The target was a DNA-binding helix-turn-helix protein from Mobiluncus mulieris.

Target sequence: MGRHKPITEAATKDALAILGGQVRTARTNQQWSRAQLAALAGCSPRTIASLETGSPTVSIGTAIEVMRVLGIPLFGTDDPVSLARLKASTERYVALLPARVHAKTKLDNDF

Starting minibinder: SSEKEKREIRRVKRILKKLAKRIKNLKKKKKLRAIIEILKKMLKKFKNSGEDARKLIKMIKRLLKIVKRKLKRVEEKEDDEEDDD

Predicted starting complex, target first:
């Protein structure tokens, strides 16, 4: 089973291009080469280039780690303490969710 | 120092902690040399940043010593590890 990556939705492509531009801008402003950023983030220079061009094939974990290394805000913060607080809140909320979602047809409710 | 500078120091400290873990398993000379240049660049950047960066500077200097020592060990072992291909 090979990789499959058809990204056709314009808003998704626009979002990827924006993220890539943020990475390139932050890297350039901090005067890191792609090779230097790759070494800091634990990935290849090719991966940095792909991320900067908005490629959908870069794993979300790698993209987030690159953004963290550059200090690009994640979920509205570039502060690790604030991010840890957001994580704790999210985990508490998720723990309250049902284990599964049960669909219920409109027809059943009308009777 | 400014609130922005303090956040940057915290971010760089976390980068260095993660880098220290990765260094343990690095064997490629080119990557070790790149890390040395990165650490030198960071040291220059924070050298005159005052008291807030004092711990960060200590971390940078300690890591630089570790990476240089590791590079030397890798260079000494190079002849023994090249025969697998």
């Amino acid at each position: 089973m090979g990789r499959h990556k058809p990204i056709t939705e314009a808003a998704t492509k626009d979002a990827l291009a924006i993220l890539g531009g943020q990475v390139r801008t932050a890297r350039t402003n901090q005067q890191w080469s792609r090779a230097q950023l790759a070494a800091l983030a634990g990935c290849s220079p090719r991966t940095i280039a792909s991320l900067e061009t908005g490629s959908p094939t870069v794993s979300i974990g790698t993209a987030i780690e690159v953004m963290r290394v550059l200090g690009i805000p994640l979920f509205g913060t570039d502060d690790p303490v604030s991010l840890a607080r957001l994580k704790a809140s999210t985990e508490r909320y998720v723990a309250l969710l049902p284990a599964r979602v049960h669909a219920k047809t409109k027809l059943d409710n009308d009777f | 120092s400014s609130e922005k500078e303090k956040r940057e120091i915290r971010r760089v400290k976390r980068i260095l902690k993660k880098l220290a873990k990765r260094i343990k398993n690095l064997k490629k000379k080119k990557k070790l040399r790149a890390i040395i240049e990165i650490l030198k660049k960071m040291l220059k950047k924070f050298k005159n940043s005052g008291e807030d960066a004092r711990k960060l500077i200590k971390m940078i200097k300690r890591l630089l010593k570790i990476v240089k020592r590791k590079l030397k060990r890798v260079e000494e072992k190079e002849d023994d590890e090249e025969d697998d291909d």

All structures and binding outcomes here were computed rather than measured.

## Mutant 1: R22L and I38T

Applied to the starting design, R22L and I38T were predicted to disfavor binding. Binder R22, in helix 1, had hydrogen-bonded to the backbone of target A39 and L40, while I38, in helix 2, lay against target W32, Q36 and L40. The mutant could not be placed reliably. Leucine's side chain cannot donate hydrogen bonds and threonine is less hydrophobic than isoleucine, so either swap may have hurt.

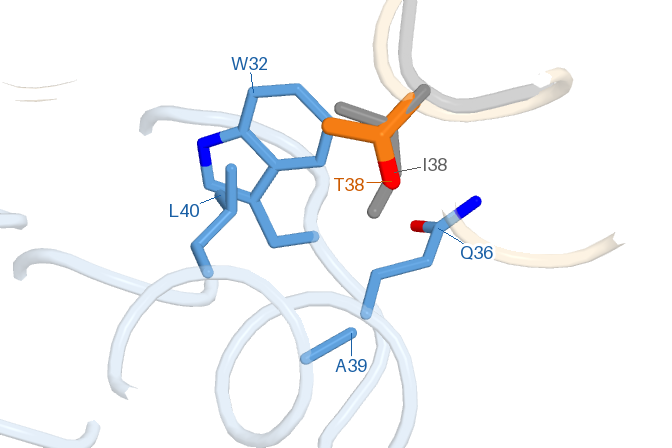
I38T, laid onto the earlier pose, with the old side chain gray, the new one orange and target W32, Q36, A39 and L40 blue. In every panel, a dashed line is a polar contact in that particular model; the text goes by what most predictions agree on, which may be fewer bonds.

## Mutant 2: R22M and I38F

With R22M and I38F, predicted affinity fell relative to the current lead, still the starting design. No dependable binding pose emerged. Methionine kept much of arginine's length without its hydrogen-bond donors, and phenylalanine may have been too bulky beside target W32 and L40.

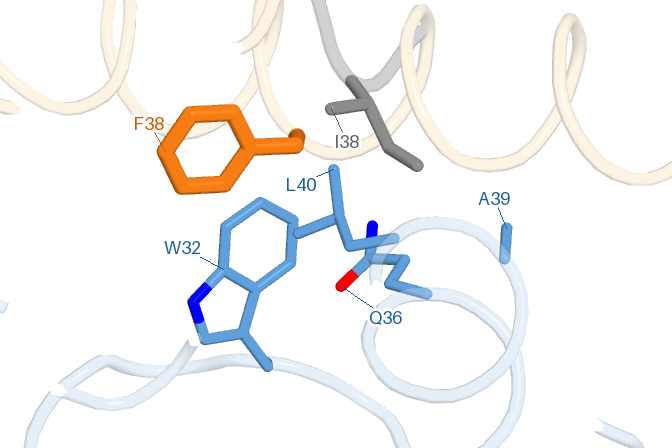
I38F with target W32, Q36, A39 and L40.

## Mutant 3: R11Q and R22M

When R11Q and R22M were introduced into the current lead, modelled binding weakened. Binder R11, in helix 1, had hydrogen-bonded to the backbone of target V69 and rested against L70 and G71. The mutant's placement was uncertain, but replacing both arginines plausibly loosened the binder's hold on the target backbone.

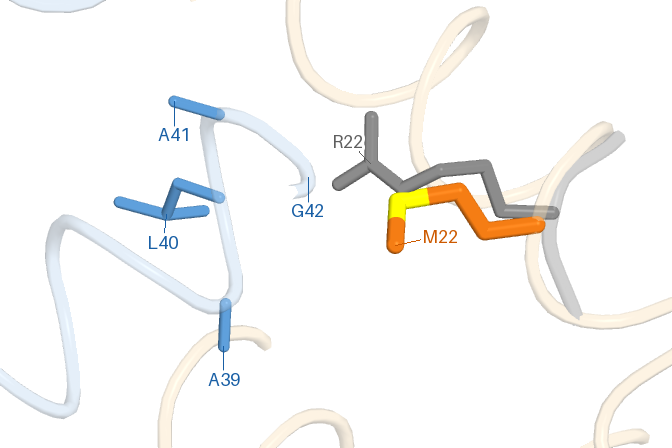
R22M, laid onto the earlier pose, with target A39, L40, A41 and G42.

## Mutant 4: R11M and I38E

Carrying R11M and I38E, the modelled complex appeared less stable than the current lead's. Its geometry was too uncertain to assign contacts. Methionine could not supply R11's hydrogen bond, and glutamate would have brought a charge against target W32 and L40, where shedding water was probably costly.

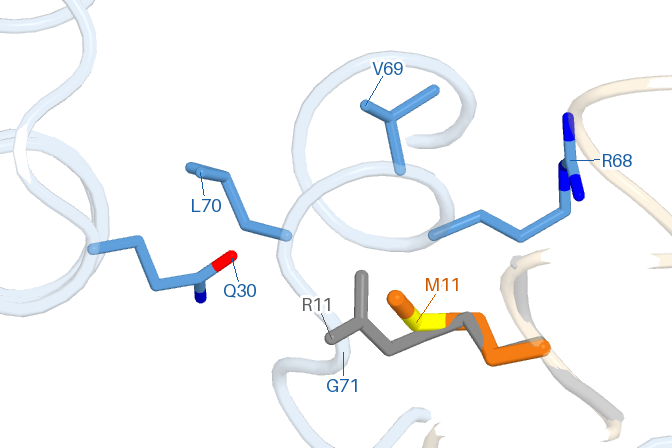
R11M, overlaid on the earlier pose, with target Q30, R68, V69, L70 and G71.

## Mutant 5: I15V and K41M

The binder bearing I15V and K41M was predicted to perform like the current lead, which was retained. In helix 1, valine preserved I15's contact with target V69. In helix 2, K41 had hydrogen-bonded to the backbone of target Q31 and leaned on W32, whereas methionine simply rested against Q31. Binder I38 and M42 also lost their packing with W32. The contacts did not explain why these losses carried no apparent cost.

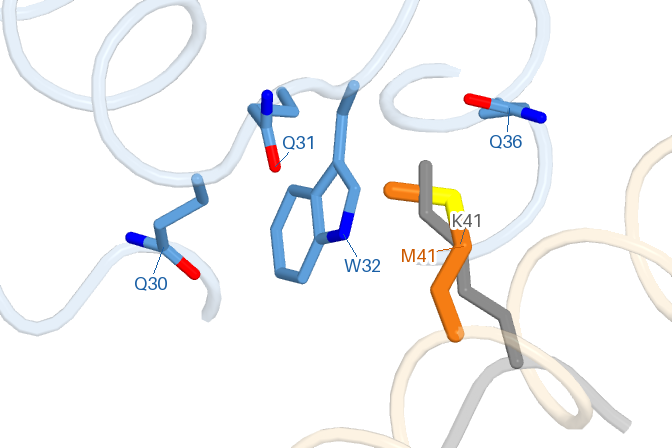
K41M with target Q30, Q31, W32 and Q36.

## Mutant 6: R11V

Applied to the current lead, R11V disfavored binding in the prediction. The mutant had no trustworthy pose. This single swap showed that binder position 11 mattered in its own right: valine's short side chain could not hydrogen-bond to target V69 and probably could not reach L70 and G71 as arginine had.

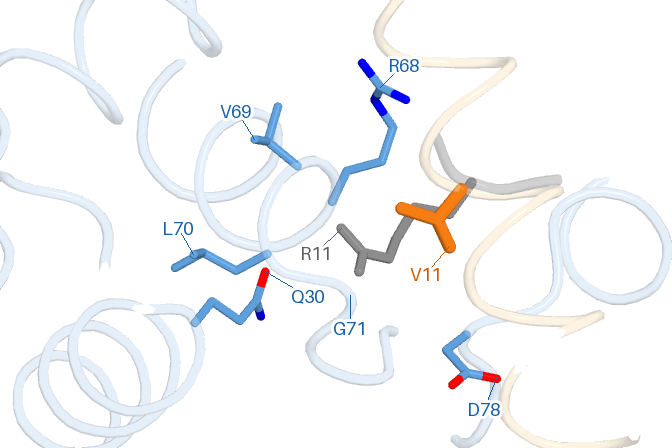
R11V, laid onto the earlier pose, with target residues including V69, L70 and G71.

## Mutant 7: I35L and K41Q

For the mutant with I35L and K41Q, predicted affinity rose, and it became the current lead. Binder I35, in helix 2, had made no consistent contact, but leucine settled against target A39. Glutamine at 41 kept the hydrogen bond to the backbone of target Q31, without lysine's packing on W32. Binder A34 also gained contact with target A35, while binder M42 lost its contact with W32. The added nonpolar packing may have driven the gain, though neither swap was tested alone.

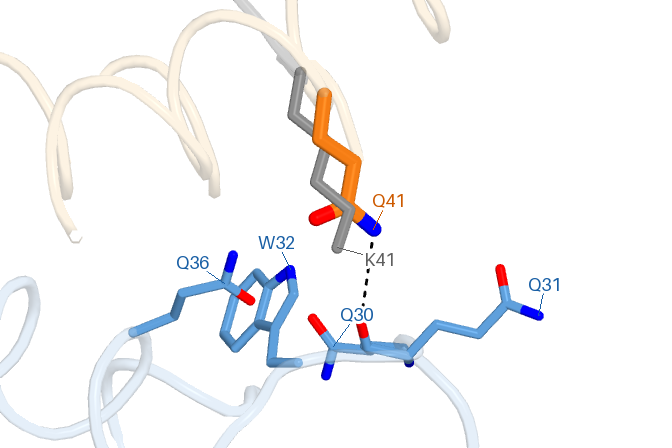
K41Q with target Q30, Q31, W32 and Q36.

## Mutant 8: K45R and K77S

Introducing K45R and K77S into the current lead weakened predicted binding. Neither binder position, in helices 2 and 3 respectively, engaged the target consistently before or after. Binder I15 lost a contact that it made with target L40 in the current lead, but nothing at the swapped sites explained this shift or the outcome.

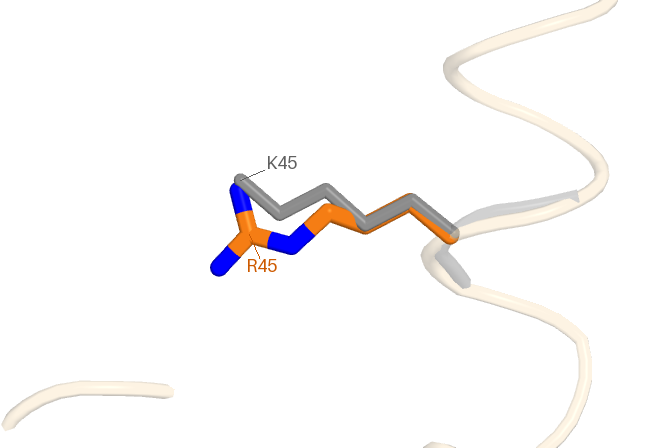
K45R, with no target residue close enough to draw.

## Mutant 9: K18R

With K18R, the computed complex appeared less stable than the current lead's. Binder K18, in helix 1, had formed a salt bridge with target E65 while sitting near the positive charge of target R68. Arginine preserved the charge, yet no reliable pose was found. Its larger guanidinium group may have fitted poorly beside E65 or come too close to R68.

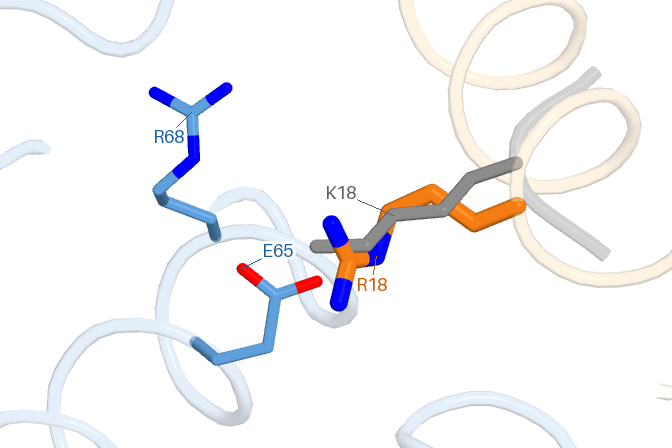
K18R with target E65 and R68.

## Mutant 10: R7L and E37Y

The binder bearing R7L and E37Y fell far short of the current lead in predicted binding. In that lead, binder R7 (helix 1) only grazed target D78, and binder E37 (helix 2) only grazed target Q36. The mutant could not be positioned with confidence. Lost attraction to D78 or tyrosine's bulk near Q36 may have contributed, but such light contacts did not explain so large a drop.

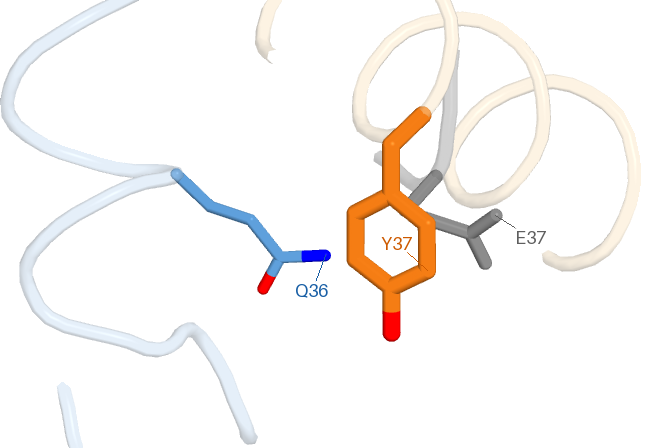
E37Y with target Q36.

## Mutant 11: I15V and K31T

Applied together, I15V and K31T strongly favored predicted binding, and both joined the current lead. Valine at binder position 15 sat against target L40 and V69, as isoleucine had. In helix 2, K31 had packed against target A39, which threonine only brushed. These contacts did not account for the large gain. I15V had been part of a neutral pair in mutant 5, hinting at a role for K31T, but the partner swap and background both differed there.

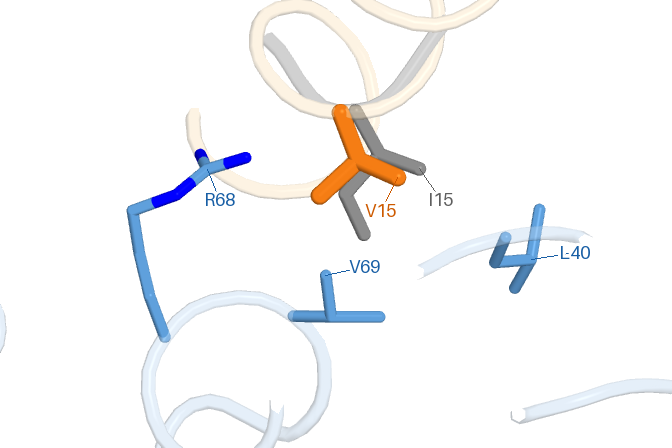
I15V with target L40, R68 and V69.

## Mutant 12: R11Y and L35I

With R11Y and L35I, predicted affinity fell far below that of the current lead. No credible pose remained. Tyrosine's rigid ring was probably a poor substitute for binder R11 along target V69, L70 and G71. L35I also reversed an earlier swap, possibly forfeiting leucine's contact with target A39. Their effects could not be separated.

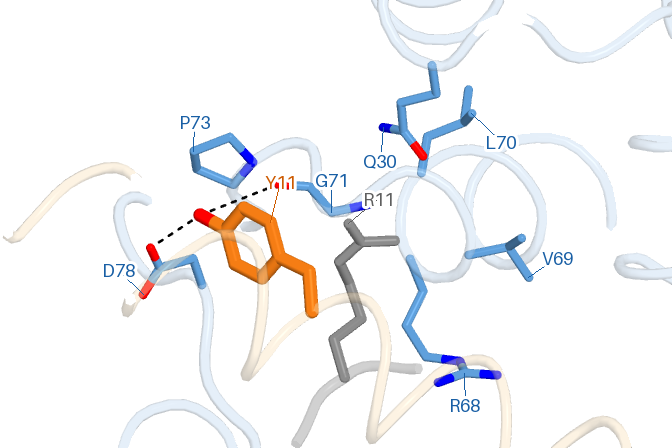
R11Y with target residues including R68, V69, L70, G71 and P73.

## Mutant 13: R22G and E37D

When R22G and E37D were introduced into the current lead, computed binding weakened. Glycine gave up R22's hydrogen bonds to the backbone of target A39 and L40, while aspartate, like glutamate, only skimmed target Q36. Binder K18 gained packing with target E65, and binder Q41 a hydrogen bond to target W32, evidently without compensating. Losing arginine seemed the likelier cause, although both new residues also tend to destabilize helices.

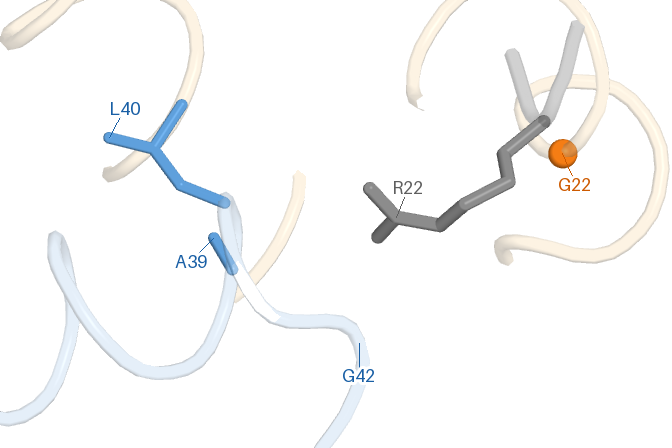
R22G with target A39, L40 and G42.

## Mutant 14: I38V

Carrying I38V, the modelled complex appeared more stable, and this mutant became the current lead. Valine retained isoleucine's contacts with target W32, Q36 and L40, so a smaller nonpolar side chain may simply have fitted more comfortably. That reading agreed with the setbacks involving polar threonine, charged glutamate and bulky phenylalanine, though each had come with another swap.

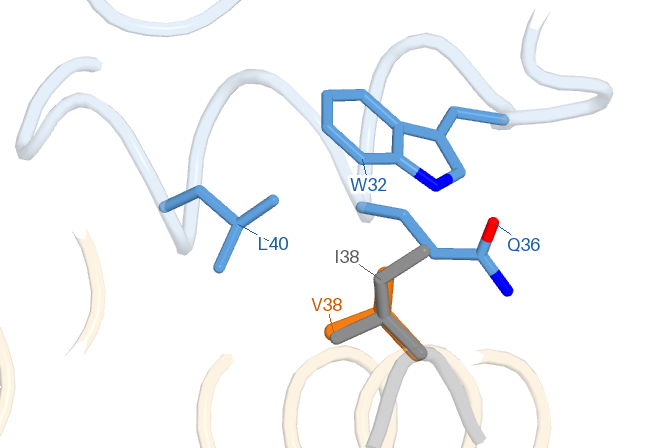
I38V with target W32, Q36 and L40.

## Mutant 15: D83A

The binder bearing D83A matched the current lead in predicted binding, and the swap was not kept. Position 83 lay at the acidic end of binder helix 3, where neither side chain made lasting contact with the target. The removed charge was probably too remote to matter.

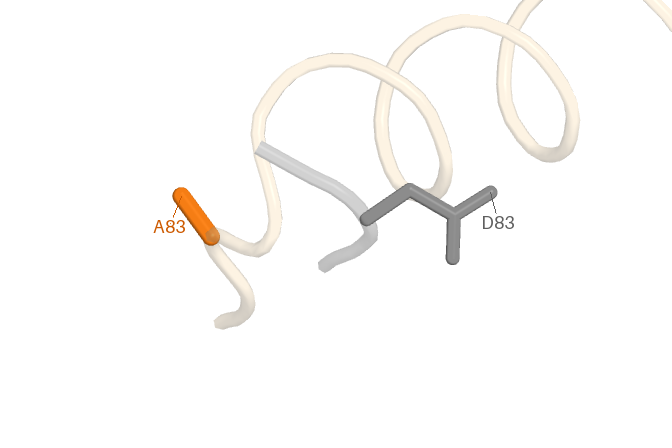
D83A, with the old binder laid onto the new pose and no target residue near enough to draw.

## Mutant 16: K44R

Applied to the current lead, K44R was predicted to be binding-neutral and was not carried forward. The swap conserved a positive charge in binder helix 2, and neither residue steadily engaged the target.

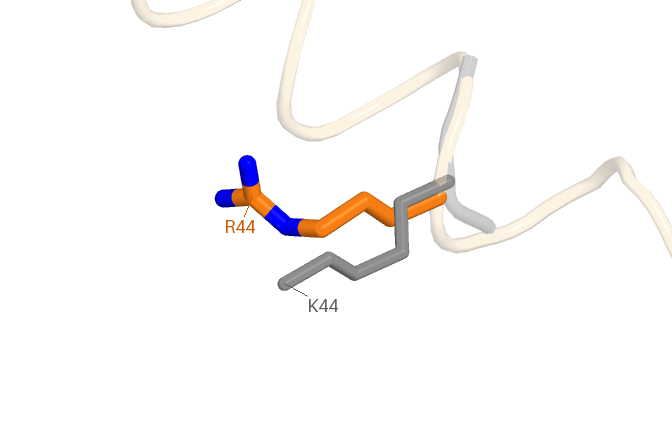
K44R, with no target residue within drawing range.

## Mutant 17: K58R

For the K58R mutant, predicted affinity stayed level with the current lead, which stood unchanged. Both lysine and arginine at this site in binder helix 3 lacked persistent target contacts, presumably leaving the interface undisturbed.

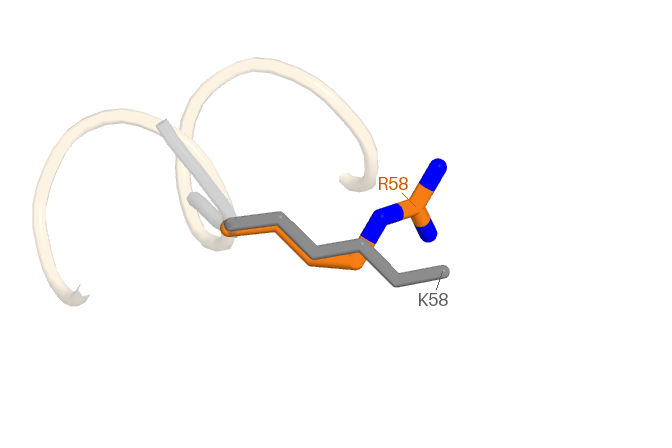
K58R, with no target residue close enough to show.

## Mutant 18: M42L

When M42L was introduced into the current lead, modelled binding was essentially unchanged, and the swap was not adopted. In that lead, binder M42 in helix 2 lay against target W32 and L40, whereas leucine made only glancing contact with W32. Methionine's fuller packing therefore seemed dispensable.

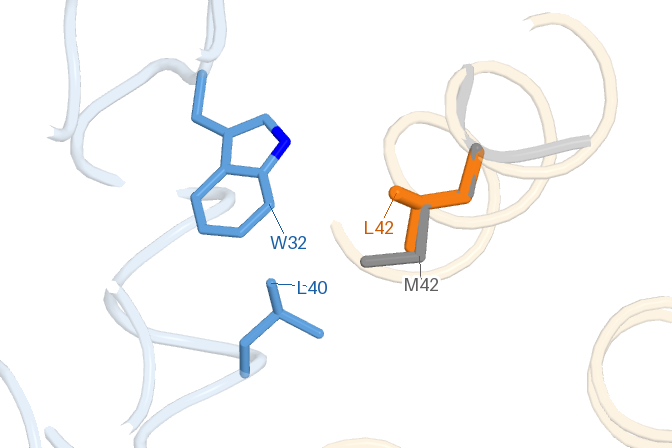
M42L with target W32 and L40.

## The final design and what the target wanted

The best design was mutant 14, carrying I15V, K31T, I35L, I38V and K41Q. Its predicted binding was far better than the starting design's, and its interface was modelled with confidence.

Final sequence: SSEKEKREIRRVKRVLKKLAKRIKNLKKKKTLRALIEVLKQMLKKFKNSGEDARKLIKMIKRLLKIVKRKLKRVEEKEDDEEDDD

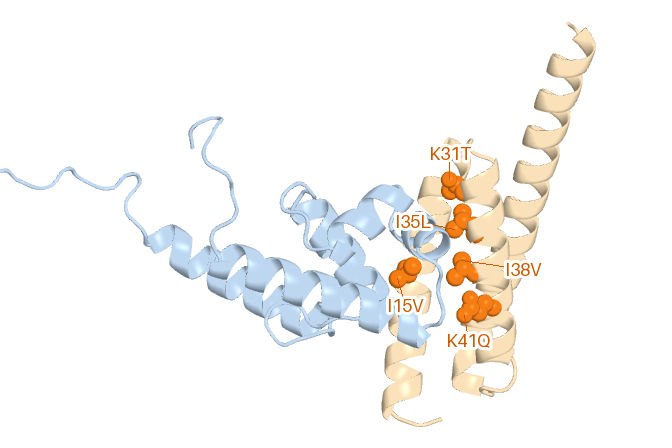
The final complex, with the target pale blue, the binder pale orange and side chains that differ from the start as orange spheres.

On binder helix 1, the predictions favored long hydrogen-bond donors aimed at the target backbone: R11 at target V69, and R22 at target A39 and L40. Every mutant that replaced either arginine fared worse, although only R11 was swapped alone. Between them, lysine was preferred over arginine at binder position 18, opposite target E65, and a compact valine at 15 sufficed against target L40 and V69.

On helix 2, the predictions favored modest nonpolar side chains, most clearly V38 against target W32, Q36 and L40. Binder L35 and T31 beside target A39, and Q41 hydrogen-bonding to the backbone of target Q30 and Q31, were supported only as members of paired swaps. Binder A34, E37 and M42 rounded out this face, with leucine tolerated at 42.

The predictions argued against removing the backbone-binding arginines, enlarging K18 or combining R7L with E37Y, and more tentatively against bulky, polar or charged residues at binder position 38. Single swaps outside the interface offered no predicted gain.